The starting design is a nanobody modelled against an XRE-family helix-turn-helix transcriptional regulator from Actinomycetes.

Target sequence: MTDGNRTGSALQEQAVQHLCRVLRSARETRGLTQAQIAESAGMTRNHYQLLEAGRSATGDLANPRLSTICALANVLELPLGDLLA

Starting nanobody: QVQLQESGGGLVQAGGSLRLSCAASGTFTRPLGSGWYRQAPGKERELVAGIGYKGRTNYADSVKGRFTISRDNAKNTVYLQMNSLKPEDTAVYYCAVLAMLRDRAEPGGHYWGQGTQVTVSS

Co-folded model of the target and the binder:
């Protein structure tokens, strides 16, 4: 917000809230478990669980790599753009 | 707003078949995925079957080989064909749909139908 480590954080917060909502909704609509998504996307269940909660391992706002977002779009069979906005 | 209209439930003898339908309507661009859940009295709601945007399906172990989920994108309708029904399949069946709203300023969501009763007599 006010220092050099927080550039773009408002838009990031909006994107993370959207991502979390869509990830959870898509998984639950199809009745998949977090473990099933994580395995298919090549990540740990703990990592996926944190991401679905909007958090990083350090408790900060989630900041997944683009490759992670693409893997999740593929696993959940969603258009990539729908995960972001 | 997304509205889901479930139909096709009813009373059927064990060994029989039913086909459930769930038609989605409302202010959304397209459904992105769908599922059927069920809830028997005194039990928690459980997954029966799911289908993704590209058509990949998943099933609960208890219904594999007997139930088939499918969809008709032109009608925004998802189906559950239930064959070889057993008394333990008795439950209220709920349709779930992931839909993106027509106004992309609003995020898409997970929407539920009102449920349809399926009763399988022995």
């Amino acid at each position: 917000m006010t220092d050099g480590n927080r550039t773009g954080s408002a838009l990031q917060e909006q994107a993370v809230q959207h991502l979390c909502r869509v990830l959870r909704s898509a998984r639950e609509t199809r009745g998949l478990t977090q473990a099933q998504i994580a395995e298919s996307a090549g990540m740990t269940r703990n990592h996926y669980q944190l991401l679905e909660a909007g958090r990083s391992a350090t408790g900060d706002l989630a900041n997944p790599r683009l490759s992670t977002i693409c893997a999740l779009a593929n696993v959940l069979e969603l258009p990539l753009g729908d995960l972001l906005a | 707003q997304v509205q889901l209209q479930e139909s096709g439930g009813g009373l059927v003898q064990a060994g029989g078949s039913l086909r459930l339908s769930c038609a989605a309507s409302g202010t959304f661009t397209r459904p992105l995925g769908s599922g059927w859940y069920r809830q028997a009295p005194g039990k928690e709601r459980e997954l029966v079957a799911g289908i993704g945007y590209k058509g990949r399906t998943n099933y609960a172990d208890s219904v594999k080989g007997r139930f088939t989920i499918s969809r008709d994108n032109a009608k925004n309708t998802v189906y559950l064909q239930m064959n070889s029904l057993k008394p333990e399949d008795t439950a209220v069946y709920y349709c779930a749909v992931l839909a993106m709203l027509r106004d992309r300023a609003e995020p898409g969501g997970h929407y539920w139908g009102q449920g349809t009763q399926v009763t399988v007599s022995s």

Numbering is sequential along each chain, not by an antibody scheme, and residues are the nanobody's unless marked as the target's. All structures are predictions, and every effect on binding is computed from them, not measured.

CDR3 lies along a target helix, with P107, L98 and H110 covering the stretch from target R21 to T29. The backbone of CDR2 hydrogen-bonds to target E77, while R30 and R104 form salt bridges with target D82. Framework Y37 and L47 meet the helix end around target G31.

The first candidate combines G35->Y and G108->P. G35 makes a backbone hydrogen bond with target T29, and G108 has no consistent contact. The candidate ranks far worse than the start, with no reliable pose. Tyrosine may crowd the interface, or proline may distort CDR3.

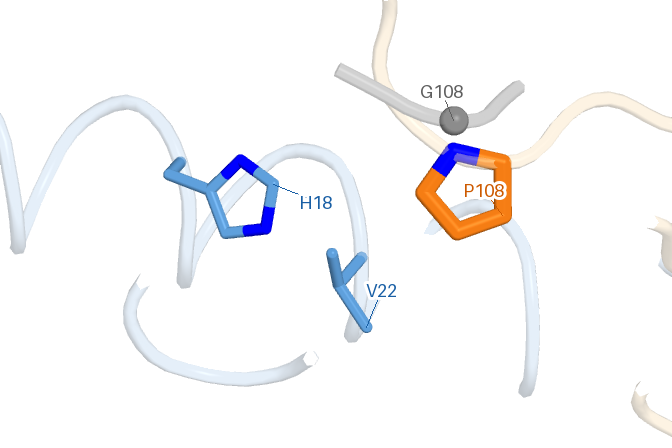
G108->P near target H18 and V22, with the old side chain gray, the new one orange and target residues blue. Throughout, dashed lines are the polar contacts of just the one model drawn; a bond that most other predictions lack is treated as absent in the text.

G33->Q and G52->I replace glycines that graze the target, G33 at T29 and G52 at R30 and E77. Binding is predicted to weaken greatly. The complex cannot be modelled with confidence, perhaps because one or both sites lack room for such side chains.

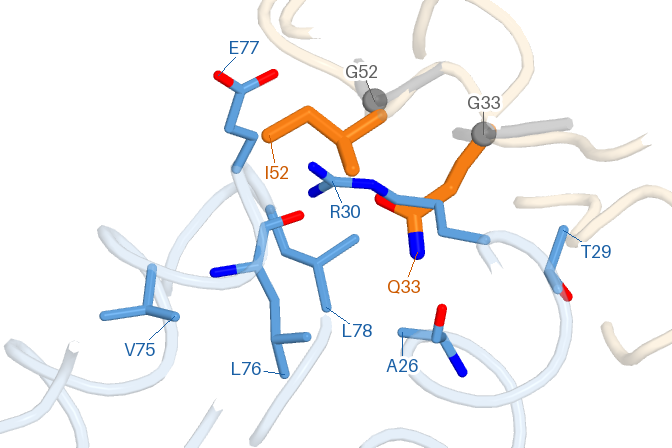
G52->I and G33->Q laid onto the earlier pose, with target residues including T29, R30 and E77.

I51->V shortens a CDR2 residue that only brushes target R30. Predicted affinity is essentially unchanged. Valine makes the same marginal contact, so the lost methyl group seems to matter little.

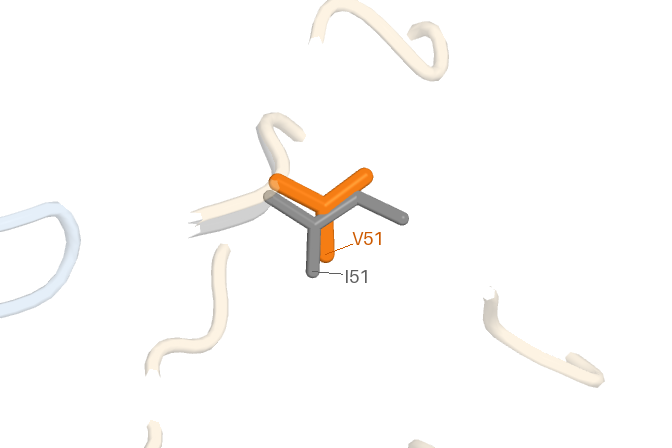
I51->V, with no target residue close enough to draw.

The next candidate pairs G35->L, at the backbone contact with target T29, with Y53->R, whose original ring rests on target E77 and P79. It is a much poorer predicted binder and has no dependable pose. Either change could be responsible, although both candidates that enlarge G35 lose their pose, suggesting that space there is tight.

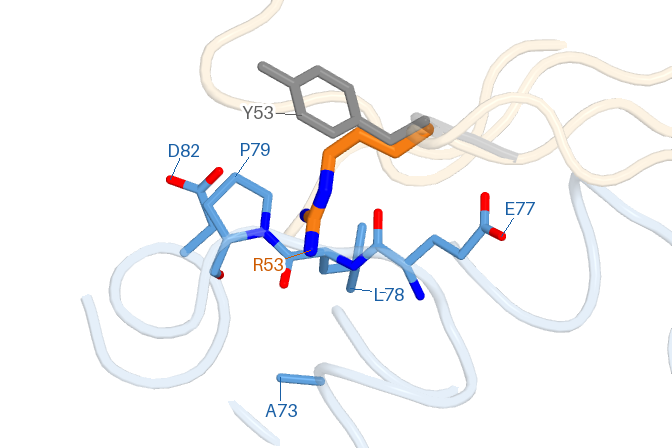
Y53->R laid onto the earlier pose, near target E77, P79 and D82.

R104->L replaces an arginine that pairs with target D82 and hydrogen-bonds to the backbone of target A85. The modelled interaction gets weaker. Leucine finds no steady partner, P107 leaves target R21, and R56 comes close to the like-charged target R30. This acidic patch probably needs the charge and reach that leucine lacks.

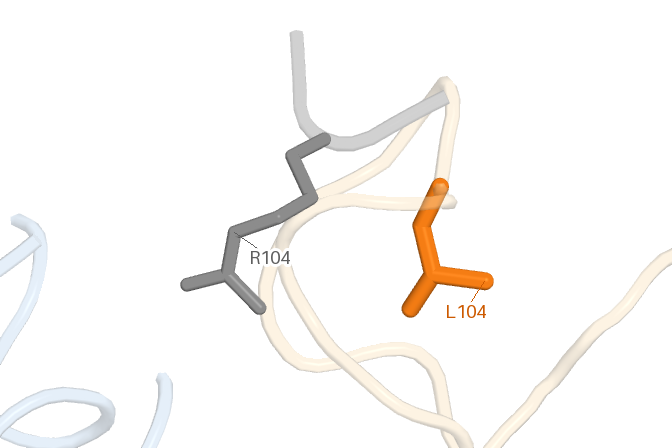
R104->L, with the old binder laid onto the new pose and no target residue close enough to draw.

G52->S adds a small polar side chain where glycine skims target R30 and E77. The candidate ranks about level with the start, which remains the running best. Serine packs against both residues and hydrogen-bonds to target E77, but the backbone bonds from K54 and G55 to that glutamate disappear. Gain and loss appear to cancel.

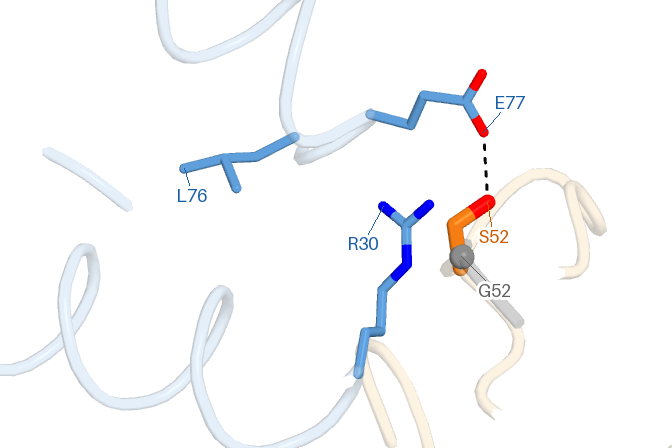
G52->S beside target R30, L76 and E77.

Y53->R is now combined with H110->T. Y53 lies against target E77 and P79, and H110 against target S25, E28 and T29. The pair is expected to enhance affinity and becomes the running best. R53 keeps the packing and adds backbone-mediated hydrogen bonds with target E77. T110 hydrogen-bonds to target T29 and the backbone of target S25, while Y37 loses its bond to target G31. Either new set of bonds could explain the gain. Since R53 is tolerated here, G35->L is the likelier cause of the earlier lost pose.

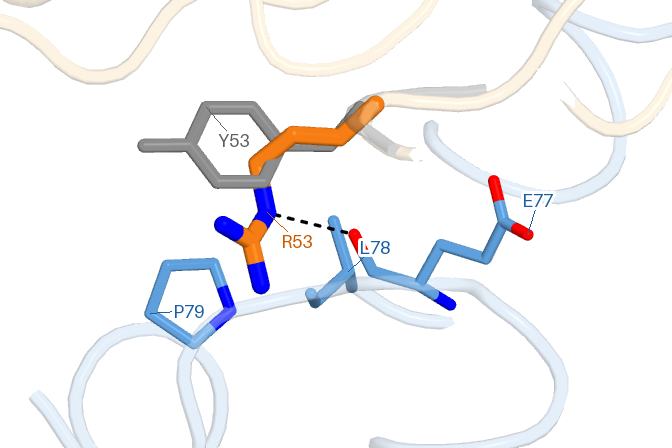
Y53->R with target E77, L78 and P79.

G108->A adds a methyl group to a CDR3 residue that now just reaches target R21. It is predicted to strengthen binding and is carried forward. Alanine itself only grazes target V22 and S25, but salt bridges form from R104 to target D82 and from E106 to target R21. Alanine may steady the loop without the severe backbone restriction of proline.

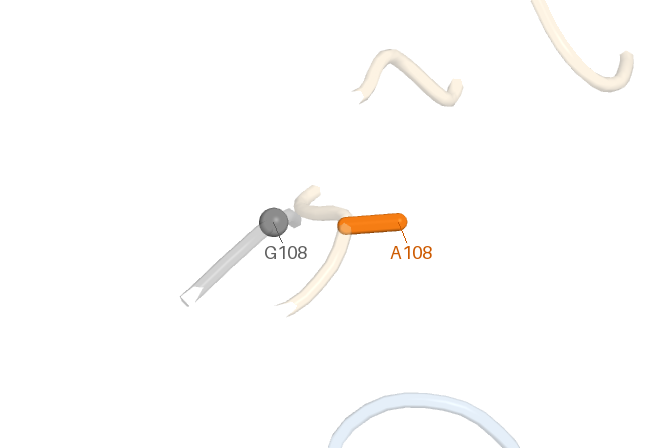
G108->A, with no target residue near enough to draw.

R53->Y restores the original tyrosine, alongside R56->K. Both arginines bond to target E77 through their backbones, and R53 also packs on target E77 and P79. The candidate ranks far below the running best. K56 keeps its bond, whereas Y53 retains only the packing, and E106 separates from target R21. This is consistent with a preference for arginine at 53, though K56 may share the blame.

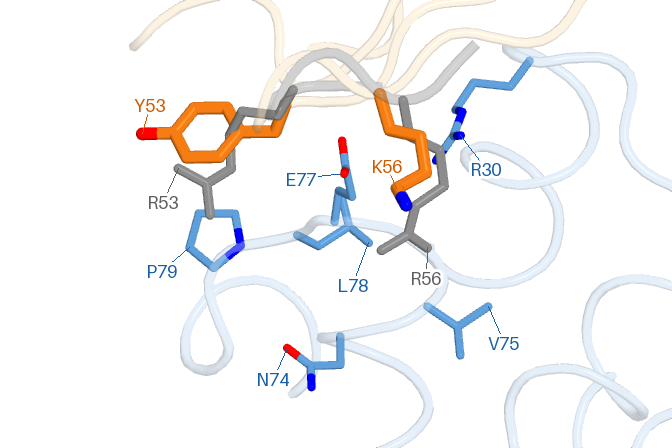
R53->Y and R56->K with target residues including R30, E77 and P79.

A96->I enlarges a residue in slight contact with target T29, and P107->Y replaces a proline seated on target H18 and R21. The modelled interaction gets much weaker. I96 packs on target E28 and T29, but Y107 has no stable contact. The R104 and E106 salt bridges are lost, as is the T110 bond to target S25, suggesting that CDR3 has shifted.

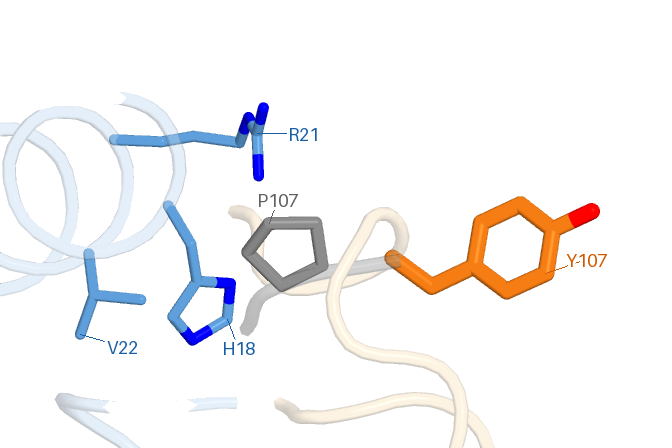
P107->Y near target H18, R21 and V22.

K54->Y and N58->Y both alter CDR2. K54 packs on target E77 and bonds to it through the backbone, while N58 hydrogen-bonds to the backbone of target R30 and touches target L32. The pair is expected to reduce affinity sharply. No trustworthy pose emerges, so the cause is uncertain, although a ring might fit poorly in the place of the small N58.

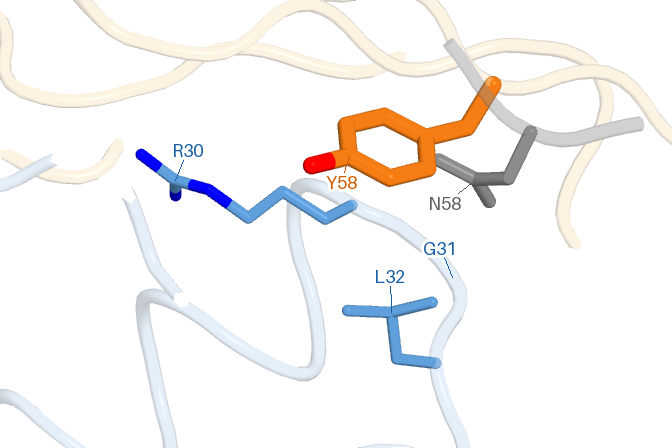
N58->Y near target R30, G31 and L32.

R56->N alters a residue whose backbone bonds to target E77, and M100->I one that rests on target D82. This candidate is a poorer predicted binder. N56 still hydrogen-bonds to target E77, and I100 still touches target D82. Nanobody R30 takes over from R104 at that aspartate, and E106 loses target R21. These indirect losses may matter, but cannot be assigned to either change.

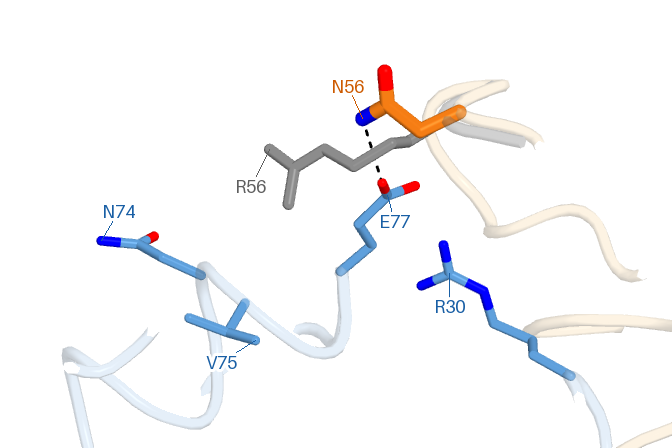
R56->N with target R30, N74, V75 and E77.

K54->L and M100->R exchange charged and nonpolar side chains at the contacts with target E77 and D82, respectively. The candidate ranks better and becomes the running best. L54 preserves the backbone bond and packing, so lysine's charge seems dispensable. R100 forms a salt bridge with target D82 and bonds to the backbone of target A85. Charge complementarity is the likelier source of the gain, though neither change is tested alone.

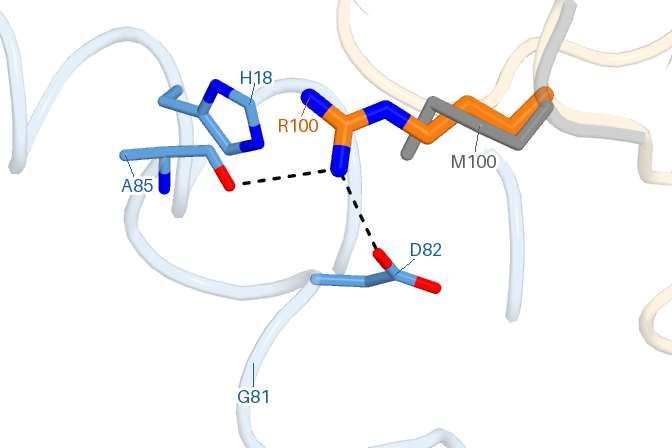
M100->R with target H18, G81, D82 and A85.

T110->Y puts a ring where threonine hydrogen-bonds to target S25 and T29. Binding is predicted to weaken considerably. Tyrosine covers target S25, E28 and T29, much as histidine did, and bonds to target E28. Threonine's bonds vanish, however, along with the A96 packing on target T29 and the R104 salt bridge. A small hydroxyl side chain probably lets the loop sit closer to the helix.

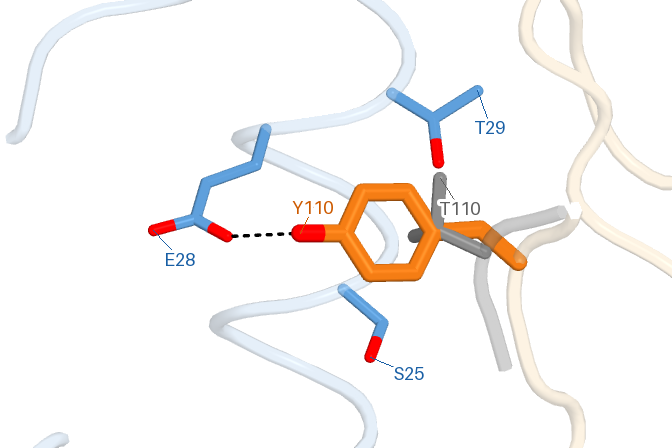
T110->Y against target S25, E28 and T29.

P107->E places an acid where proline packs on target H18 and R21. The candidate ranks worse. E107 keeps that packing, reaches target V22 and pairs with target R21, but E106 and R104 lose their salt bridges. The new ion pair seems merely to replace an existing one, while the loop gives up proline's rigidity.

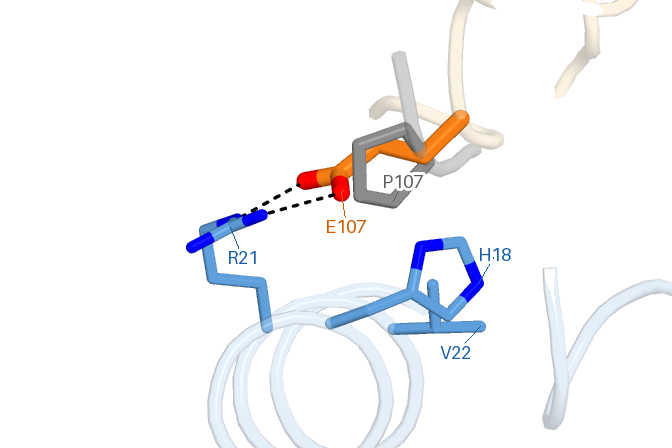
P107->E beside target H18, R21 and V22.

R56->H, at the backbone bond to target E77, is paired with P107->Y, at the contact with target H18 and R21. Predicted affinity falls steeply. H56 touches target E77 without the bond, and Y107 spreads across target Q17, H18, R21 and V22. The R104 and E106 salt bridges disappear, as with every replacement of P107, suggesting that proline shapes the loop, although H56 may also contribute.

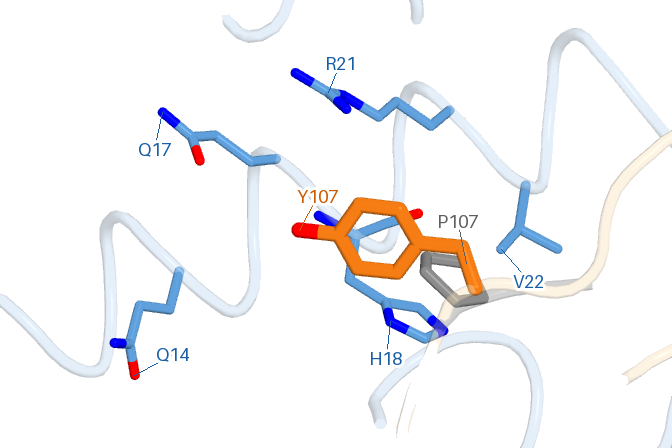
P107->Y with target Q14, Q17, H18, R21 and V22.

The best design overall carries Y53->R, K54->L, M100->R, G108->A and H110->T. It is a far better predicted binder than the start, with a confidently modelled interface.

Final nanobody: QVQLQESGGGLVQAGGSLRLSCAASGTFTRPLGSGWYRQAPGKERELVAGIGRLGRTNYADSVKGRFTISRDNAKNTVYLQMNSLKPEDTAVYYCAVLARLRDRAEPAGTYWGQGTQVTVSS

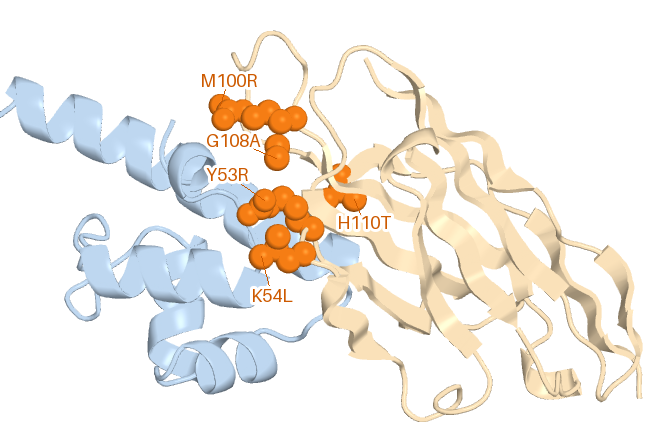
The final complex, with the target pale blue, the nanobody pale orange and the changed side chains as orange spheres.

For this target, the predictions favor arginines at 100 and 104 facing target D82, and an acid at 106 facing target R21. Along the target helix they favor nonpolar L98, proline at 107, alanine at 108 and a small hydrogen-bonding threonine at 110. Target E77 is held mainly by the backbone of residues 53 to 56, with arginine at 53 and 56 in the best design, while Y37, L47 and N58 cover the helix end. The predictions disfavor leucine at 104, tyrosine at 110 and replacing P107. Bulky side chains at 33, 35, 52 and 58 also look risky, though these are tested only in pairs. Added contacts tend not to help when they displace existing hydrogen bonds or salt bridges.